How does an antibody grip a surface where greasy side chains sit among charged ones, many of them on loops? This site on the flagellar assembly factor FliW, from Bacillota, poses that problem: covering nonpolar groups is generally favorable, but covering a charge costs it its water unless a partner compensates. Every structure and binding outcome here is computed, and none is measured.

The target sequence is MPEEQNIITFREGLPGLPELRKFTLVALQDSFLFYFLQSVEDDNTCFILINPFDLFPEYEFDLPEAEIKKVDGLSPEDLAFFCIVNASEGFKNATVNLLAPVIVNTVNKLARQVVLNDSRYSVRHPLPQIKERGEG

The starting antibody Fv is VH: QVHLQQSGAELMKPGASVKISCKATGYSFSDSIFEWVKQRPGHGLEWLGEIILLLFFVHYNEKFKGKATFTTDTSSNTAYMQLSSLTSEDSAVYYCSRKHTIPNKFYWGQGTSVTVSS VL: DIVMTQATPSIPVTPGESVSISCRSNKSLVNILGETYLYWFLQRPGQSPRLLIFRASNRQSGVPDRFSGSGSGTAFTLRISRVEAADVGIYFCLQRVSEPPTFGAGTKLELK

Predicted starting complex, target first:
């Protein structure tokens, strides 16, 4: 059972899933990079999140103050940042949505997915993949 | 119980490449994390990177990107690390480590000593 | 990179004594989940590292009760009550809160 303090609330849900508002956040095996975001309201809905700044050192953006206010935040320093991994075509073809980060207010656990207005970033950025021995 | 058996010691010339193996024996779980750690006398331990098998994911410490390359052979439960363009700074003991799916169990190989003659 | 500092490189000890080993970080090791990602390892002479303490204060299975971890944020302590000869070796702290995971330089525990 996740601790009550790990409940993340999306006031407006996620884009395309407005009815799913409460999620638990669990790190993958004490990983510093990967997390599972599991819907409390639908057992069949789970997202894989990454910490994008640890994986992509040049990832950066200016977050509009209006978006910070929508999670009752005062400044970007109160926020944690994640990006959603898309594995719909399997993990060997997984991508990450760098254009639409998820912001989480670390104090109150309110969250929101924010679509950036920034042409540098893709919704389908490739993840680094391991090579099998004998695979090219 | 998992055992990690690493390949034997290597004596190498500068500029060469070396490939170190780490074979897991016992039950193997595809949701494990393999990690590589470098230990030089007087320099402590340095994390080189990780493989997350469930996600087909590899991540390198930026300091070692281009120096170390990780591969796997899932049919033999073996992880590999290749070190390229060897210099004397690559002389170290290299450990593989596997984090079990049950939290907080770490398995370490016995270490592989690589010595690069100057 | 998060810098992990073990200021004391060596501690001489007599069996039966209690000892404390310190580790400090230059950034908080608390993640979004409120957990502190600080780990303690022991490397005995001629052996691979062995996990003792995970997430600052949790003892790994099979580690005697005389080992305990404490601390929060940026300052951490490994305490060993009633030190035994088998406790000789180098103790490392490790952070796993952000990339890259980084180790302290180690503190060697030696018998007097």
């Amino acid at each position: 059972m996740p601790e009550e303090q790990n409940i993340i609330t999306f006031r407006e849900g996620l884009p395309g899933l407005p009815e799913l508002r409460k999620f638990t956040l669990v790190a993958l095996q004490d990983s510093f990079l990967f997390y599972f975001l599991q819907s409390v309201e639908d057992d069949n809905t789970c997202f894989i999140l990454i910490n994008p700044f640890d994986l992509f050192p040049e990832y950066e953006f200016d977050l509009p103050e209006a978006e910070i206010k929508k999670v009752d935040g005062l400044s970007p320093e109160d926020l944690a940042f994640f990006c959603i991994v898309n594995a719909s075509e399997g993990f060997k073809n997984a991508t990450v949505n760098l254009l639409a980060p998820v912001i989480v207010n670390t104090v109150n656990k309110l969250a929101r997915q924010v679509v950036l207005n920034d042409s540098r970033y893709s919704v389908r950025h490739p993840l680094p993949q391991i090579k099998e021995r004998g695979e090219g | 119980q998992v055992h990690l058996q690493q390949s034997g010691a290597e004596l190498m010339k500068p500029g060469a490449s070396v490939k170190i193996s780490c074979k897991a024996t016992g039950y193997s779980f595809s949701d494990s994390i393999f990690e590589w750690v470098k230990q030089r006398p007087g320099h402590g331990l340095e994390w080189l990177g990780e493989i997350i098998l469930l996600l087909f994911f590899v991540h390198y410490n930026e300091k070692f990107k281009g120096k170390a390359t990780f591969t796997t052979d899932t049919s033999s439960n073996t992880a590999y690390m290749q070190l390229s363009s060897l210099t004397s700074e690559d002389s170290a003991v290299y450990y593989c480590s596997r984090k079990h799916t049950i939290p907080n169990k770490f398995y370490w190989g016995q270490g592989t000593s690589v010595t690069v003659s100057s | 990179d998060i810098v992990m500092t073990q200021a004391t490189p060596s501690i001489p000890v007599t069996p039966g004594e209690s000892v404390s080993i310190s580790c400090r970080s230059n950034k908080s090791l608390v993640n979004i989940l409120g957990e502190t990602y600080l780990y303690w390892f022991l490397q005995r002479p001629g052996q691979s590292p062995r996990l003792l303490i995970f997430r600052a204060s949790n003892r790994q299975s099979g580690v005697p009760d005389r080992f305990s971890g404490s601390g929060s944020g940026t300052a951490f302590t490994l305490r060993i009550s009633r030190v035994e000869a088998a406790d000789v070796g180098i103790y490392f702290c490790l952070q796993r809160v952000s990339e890259p995971p980084t180790f302290g330089a180690g503190t060697k525990l030696e018998l007097k």

Numbering is sequential along each chain. In the starting model, heavy-chain CDR-H2 lies against target L33, F34, L55, F91 and the stretch from P128 to I130, while heavy-chain framework residue T72 pairs with the backbone of target K131 and R133. Both chains touch target F32. Target D30 forms salt bridges with heavy-chain K99 and light-chain R55, and CDR-L1 covers a patch that includes target L25 and F82. Each design is built from, and compared with, the best so far, called the incumbent.

Problem. Which direction does binding move with light-chain I32V + L33K + R55Y?

Solution. Sharply downward, by prediction, so the starting design stays. In the incumbent, light-chain I32 rests on target A80, F82, V104 and T106, light-chain L33 meets target N6, L25, V26 and A27, and light-chain R55 pairs with target D30. The variant cannot be placed reliably, so its contacts are unknown. Poorer nonpolar coverage and a lost salt bridge are both plausible causes.

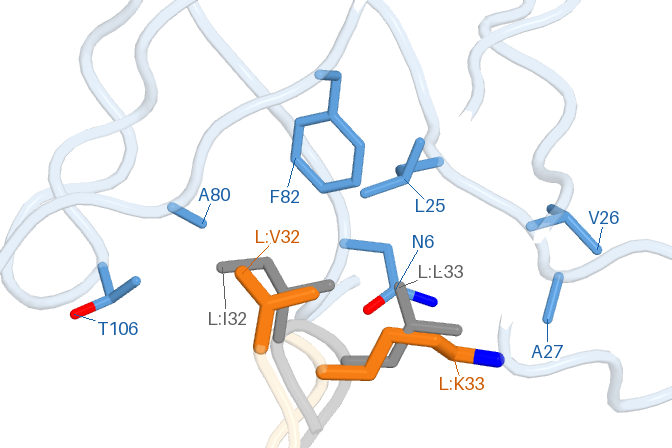
Light-chain I32V + L33K near target L25, V26, A80 and F82, with old side chains gray, new ones orange and target residues blue. Throughout, dashed lines are the polar contacts of just the one model drawn; some don't hold up in repeat predictions, and the text doesn't count them.

Problem. Would heavy-chain F57T hurt how this binder sticks to the target?

Solution. Yes, it is predicted to hurt badly, and the incumbent stands. This CDR-H2 phenylalanine nestles among target L33, F34, L55 and P128. With threonine, no dependable complex emerges. A small polar side chain probably cannot fill the hydrophobic space that the ring occupies.

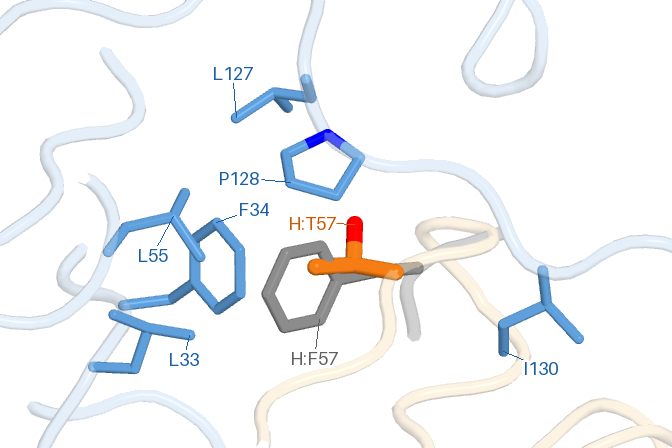
Heavy-chain F57T among target L33, F34, L55 and P128.

Problem. For heavy-chain V58I + light-chain N31A + E99Q, what is the direction of any change in binding?

Solution. Downward: predicted binding deteriorates, and nothing is kept. Heavy-chain V58 lies along target P128, Q129 and I130, light-chain N31 grazes target Y35, and light-chain E99 contacts target F32 and D54. The variant's placement is uncertain, so contacts cannot say which substitution is responsible.

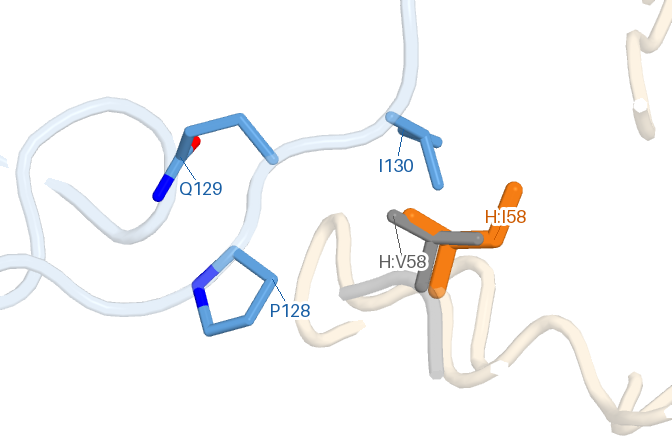
Heavy-chain V58I beside target P128, Q129 and I130.

Problem. Would heavy-chain L55Y + light-chain S98N tighten or loosen the grip on the target?

Solution. Loosen it, in the model, so the incumbent remains. Heavy-chain L55 sits against target F34 and F91, whereas light-chain S98 only skims target F32 and D54. Tyrosine may be too large or polar for the leucine's aromatic surroundings, but the variant has no trustworthy pose and neither substitution is tested alone.

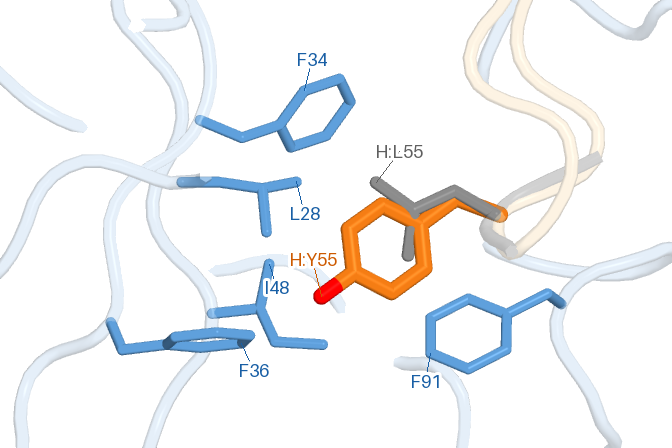
Heavy-chain L55Y near target L28, F34 and F91.

Problem. Which way does binding move with heavy-chain F56Y + light-chain R96Y + P101L?

Solution. Upward, by prediction, and all three enter the new incumbent. Heavy-chain Y56 keeps the phenylalanine's contacts with target F91, K92 and I130, including the backbone hydrogen bond to I130. In CDR-L3, light-chain R96 only brushes target D30 and F32, but Y96 settles against F32, which light-chain L101 touches as the proline does. Elsewhere, heavy-chain L54 reaches target Q29, heavy-chain L55 reaches target L28, and heavy-chain H59 bonds to the backbone of target D54. Better enclosure of target F32 is a reasonable explanation, though the credit belongs to the set.

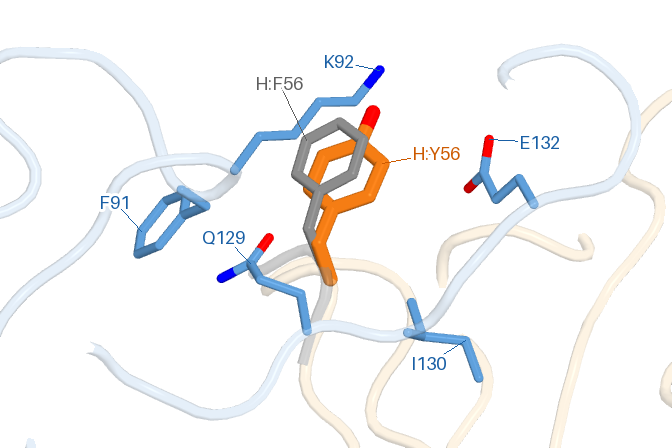
Heavy-chain F56Y beside target F91, K92 and I130.

Problem. Would heavy-chain I33Y + E50Y + light-chain R55Y hurt the binder's hold?

Solution. Yes, severely in the prediction, and the design is dropped. Heavy-chain I33 is at the margin of target Q29, heavy-chain E50 lies against target F32, and light-chain R55 forms a salt bridge with target D30. No reliable arrangement is found for the variant. Tyrosine cannot replace arginine's charge, and the other rings might crowd this target loop.

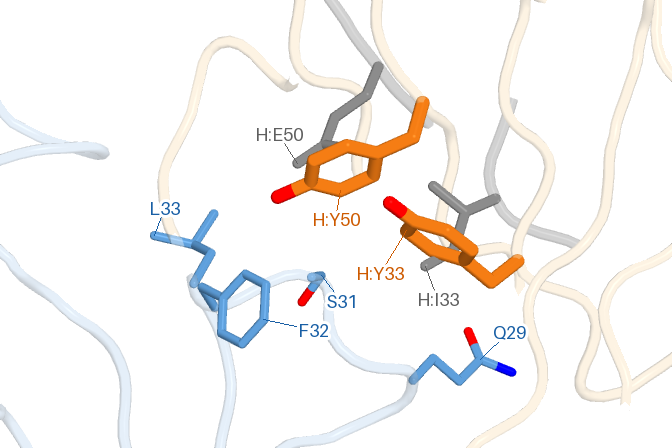
Heavy-chain I33Y + E50Y near target Q29, S31, F32 and L33.

Problem. For heavy-chain I51M + light-chain V97I, in which direction does binding change, if any?

Solution. Upward: computed binding improves, and both carry forward. Heavy-chain position 51 in CDR-H2 contacts target I130 before and after, and light-chain position 97 stays on the fringe of target F32 and D54. Heavy-chain H59 even loses its bond to target D54. Flexible methionine may fit more comfortably, but the contacts do not explain the gain.

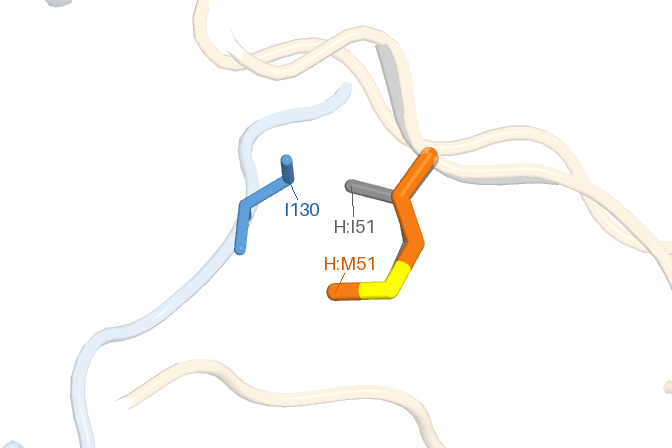
Heavy-chain I51M next to target I130.

Problem. Would light-chain E99G tighten or loosen the grip?

Solution. Tighten it, the model predicts, making this the incumbent. The CDR-L3 glutamate presses on target F32 and D54 and has a backbone hydrogen bond with D54, whereas glycine hardly reaches either. Heavy-chain H59 regains its bond to the backbone of target D54, while heavy-chain D73 stops packing against target R133. Removing the side chain may relieve crowding, as well as repulsion between two acids.

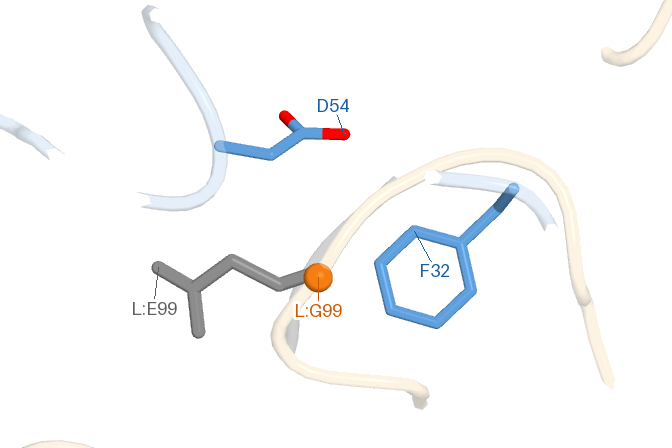
Light-chain E99G beside target F32 and D54.

Problem. Which direction does binding move with heavy-chain L55H + F57S + N104E?

Solution. Steeply downward in the prediction, so the incumbent holds. Heavy-chain L55 and F57 together cover target L28, L33, F34, L55, F91 and P128, and heavy-chain N104 lies just within reach of target D30. The variant has no credible pose. Losing the ring could suffice, as F57T suggests, though the polar histidine and an acid near target D30 may contribute.

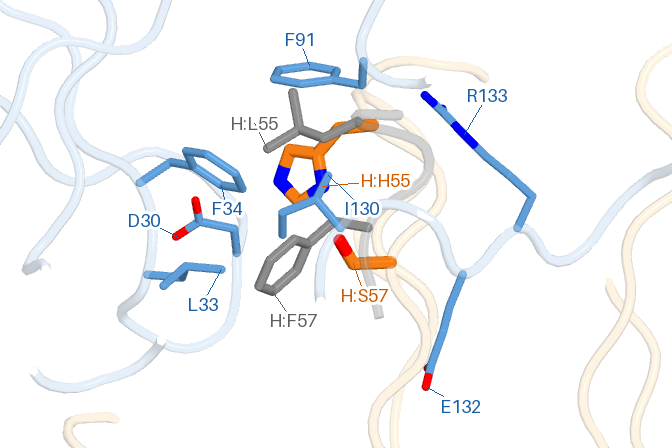
Heavy-chain L55H + F57S with target L33, F34, F91 and I130.

Problem. Would heavy-chain I102G hurt how the binder sticks?

Solution. No, the prediction shows no real effect, and the incumbent is retained. Neither isoleucine nor glycine at this CDR-H3 position makes a lasting target contact, which probably explains the indifference.

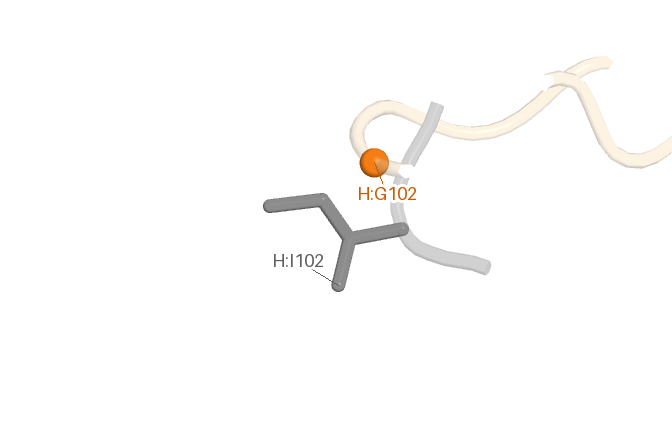
Heavy-chain I102G, with no target residue close enough to draw.

Problem. For heavy-chain D31S + L53H + L54G, what is the direction of any change in binding?

Solution. Downward: modelled binding deteriorates greatly, and none is adopted. Heavy-chain D31 has a backbone hydrogen bond with target Q29, heavy-chain L54 leans on that same glutamine, and heavy-chain L53 grazes target I130. The new contacts cannot be assigned with confidence. Glycine removes packing surface and may make CDR-H2 too mobile, but any of the three could matter.

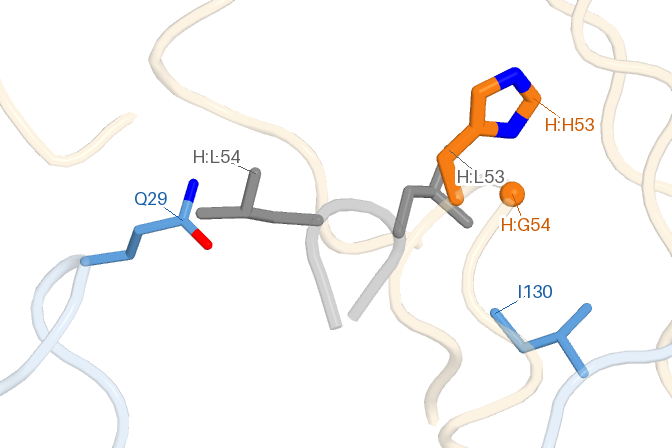
Heavy-chain L53H + L54G near target Q29 and I130, with the variant laid onto the earlier design's pose.

Problem. Would heavy-chain M51I + light-chain L101P tighten or loosen the grip?

Solution. Loosen it, by prediction, so methionine and leucine stay. The restored starting residues still touch target I130 and F32, respectively. Elsewhere, heavy-chain K99 loses its salt bridge to target D30, and heavy-chain T74 its backbone bond with target E132. A new backbone bond between light-chain G99 and target D54, and less repulsion between heavy-chain D73 and target E132, apparently do not compensate. At least one of the replaced residues seems useful, perhaps in seating the binder.

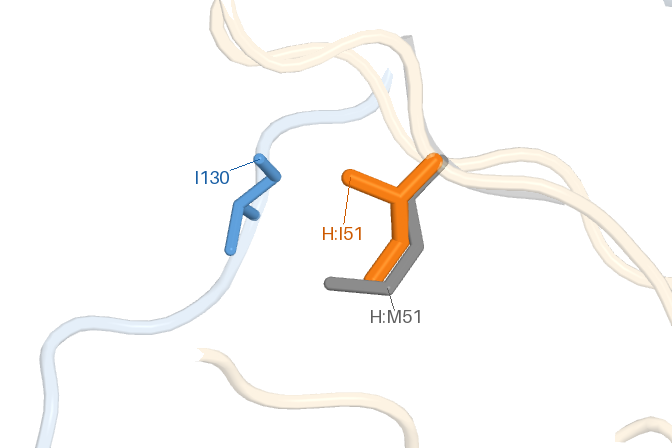
Heavy-chain M51I next to target I130.

Problem. Which way does binding move with light-chain N31Q?

Solution. Downward in the model, so asparagine stays. It skims target Y35 from CDR-L1, and the longer glutamine skims target A27 too. Heavy-chain I33 gains contact with target Q29, and light-chain Y39 a hydrogen bond to target D30. These added contacts leave the decline unexplained.

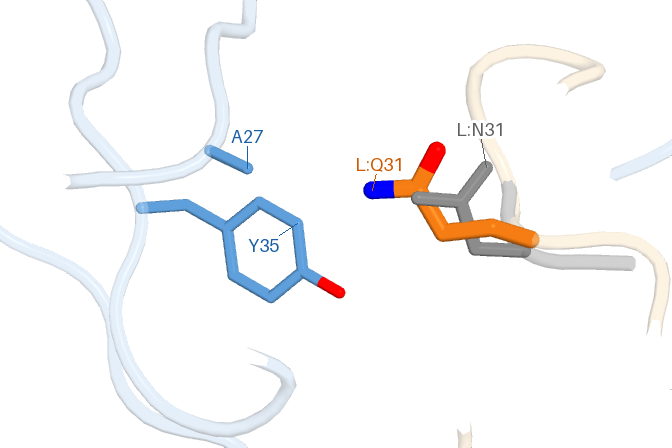
Light-chain N31Q near target A27 and Y35.

Problem. Would heavy-chain L54Y + K99R hurt the binder's hold?

Solution. Yes, it is predicted to hurt, and the pair is discarded. Heavy-chain Y54 keeps the packing against target Q29 and adds a hydrogen bond, but heavy-chain D31 loses its own bond there. In CDR-H3, heavy-chain K99 bonds to the backbone of target D30 and pairs with its charge; arginine bonds to the backbones of target Q29 and D30 without the salt bridge. That missing charge pair may outweigh the extra hydrogen bonds.

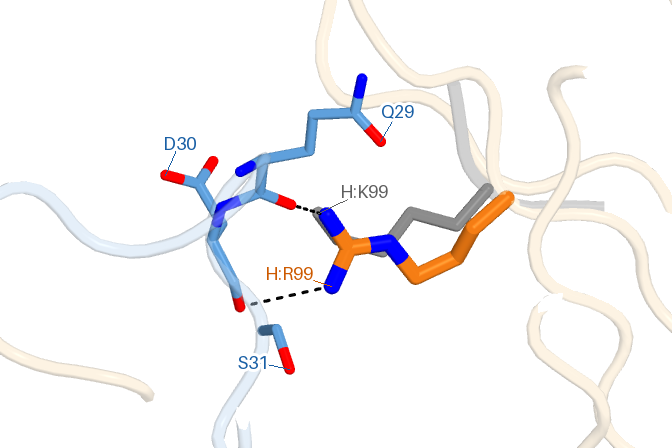
Heavy-chain K99R beside target Q29, D30 and S31.

Problem. For heavy-chain E50K + F57R + light-chain I32F, in which direction does binding change, if any?

Solution. Downward: predicted binding deteriorates greatly, and the incumbent is unchanged. Heavy-chain E50 flanks target F32, heavy-chain F57 sits among target L33, F34, L55 and P128, and light-chain I32 fits against target L25, Y35, F82 and V104. The variant finds no convincing position on the target. Arginine, like threonine and serine, probably makes a poor substitute for the nonpolar ring. The charge reversal beside target F32 and the added bulk in CDR-L1 may also cost something.

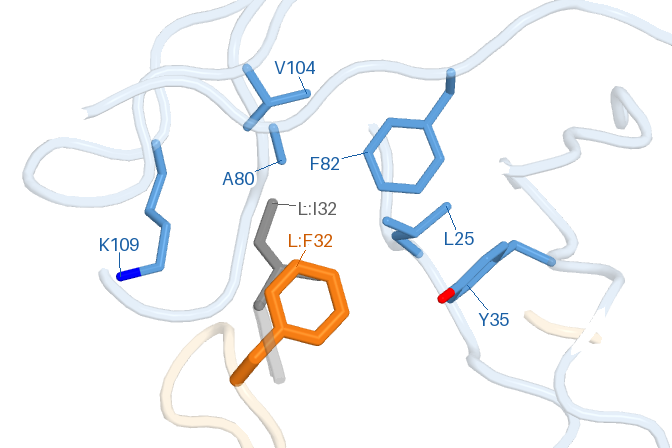
Light-chain I32F near target L25, Y35, F82 and V104.

Problem. Would light-chain G99R tighten or loosen the grip?

Solution. It is expected to loosen it, and glycine remains. Where glycine scarcely meets the target, arginine contacts target D54 and bonds to the backbone of target S31. Light-chain Y37 gains target F32 and heavy-chain D73 gains target R133, but heavy-chain E50, heavy-chain H59 and light-chain L101 all lose their packing against F32. Since both glutamate and arginine fare worse than glycine, bulk probably matters more here than the sign of the charge.

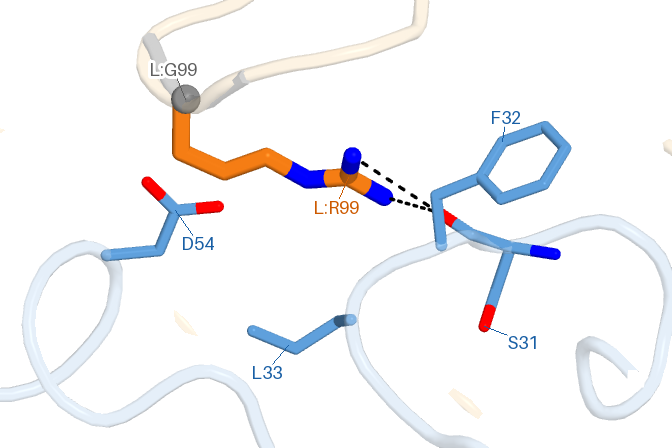
Light-chain G99R beside target S31, F32, L33 and D54.

Problem. Which direction does binding move with light-chain L33R + Y96N + L101Q?

Solution. Downward, by prediction, so the incumbent stays. Light-chain L33 covers target N6, L25 and V26, while arginine offers only a hydrogen bond to the backbone of L25. Light-chain N96 trades the tyrosine's packing against target F32 for a bond to the backbone of target D30, and light-chain Q101 still touches F32. Heavy-chain I33 and T101 gain contacts with target Q29, but heavy-chain K99 loses its salt bridge to target D30, and heavy-chain T74 its backbone bond with target E132. The new hydrogen bonds seem not to repay the lost packing and charge pairing.

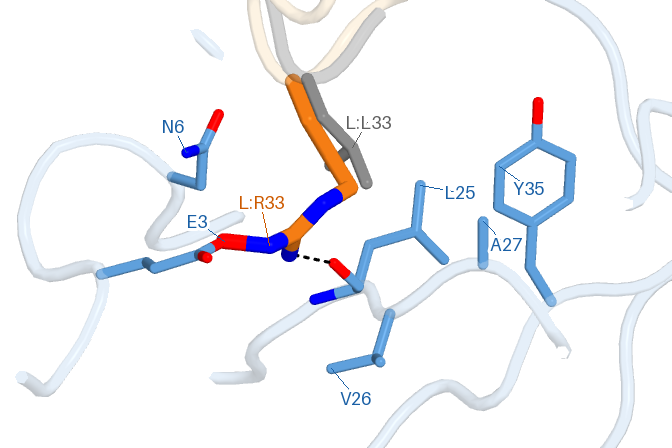
Light-chain L33R near target N6, L25, V26 and A27.

The best design overall carries heavy-chain I51M + F56Y and light-chain R96Y + V97I + E99G + P101L. It is predicted to bind far better than the starting design, with moderate confidence in the modelled interface.

Its sequence is VH: QVHLQQSGAELMKPGASVKISCKATGYSFSDSIFEWVKQRPGHGLEWLGEMILLLYFVHYNEKFKGKATFTTDTSSNTAYMQLSSLTSEDSAVYYCSRKHTIPNKFYWGQGTSVTVSS VL: DIVMTQATPSIPVTPGESVSISCRSNKSLVNILGETYLYWFLQRPGQSPRLLIFRASNRQSGVPDRFSGSGSGTAFTLRISRVEAADVGIYFCLQYISGPLTFGAGTKLELK

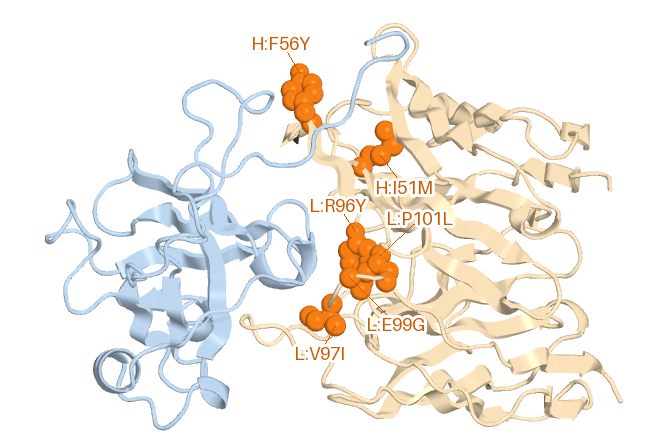
The whole final complex, with the target pale blue, the binder pale orange and the side chains that differ from the start as orange spheres.

The predictions favor a binder with a largely nonpolar CDR-H2. That means phenylalanine at heavy-chain 57 among target L33, F34, L55 and P128, leucine at heavy-chain 55 against target F34 and F91, and an aromatic ring at heavy-chain 56. Backbone hydrogen bonds from heavy-chain Y56, V58 and T72 secure the target stretch from P128 to R133. Target F32 appears best enclosed by heavy-chain W47, E50 and H59 and light-chain Y96 and L101, with glycine leaving room at light-chain 99. The models also favor positive partners for target D30, namely heavy-chain K99 and light-chain R55, and aliphatic side chains at light-chain 32 and 33 over the patch around target L25 and F82.

The same predictions argue against polar or charged replacements at heavy-chain 57, long side chains at light-chain 99, and glutamine for asparagine at light-chain 31. More tentatively, since those substitutions come in groups, they disfavor giving up nonpolar packing or a salt bridge to target D30 in exchange for extra hydrogen bonds.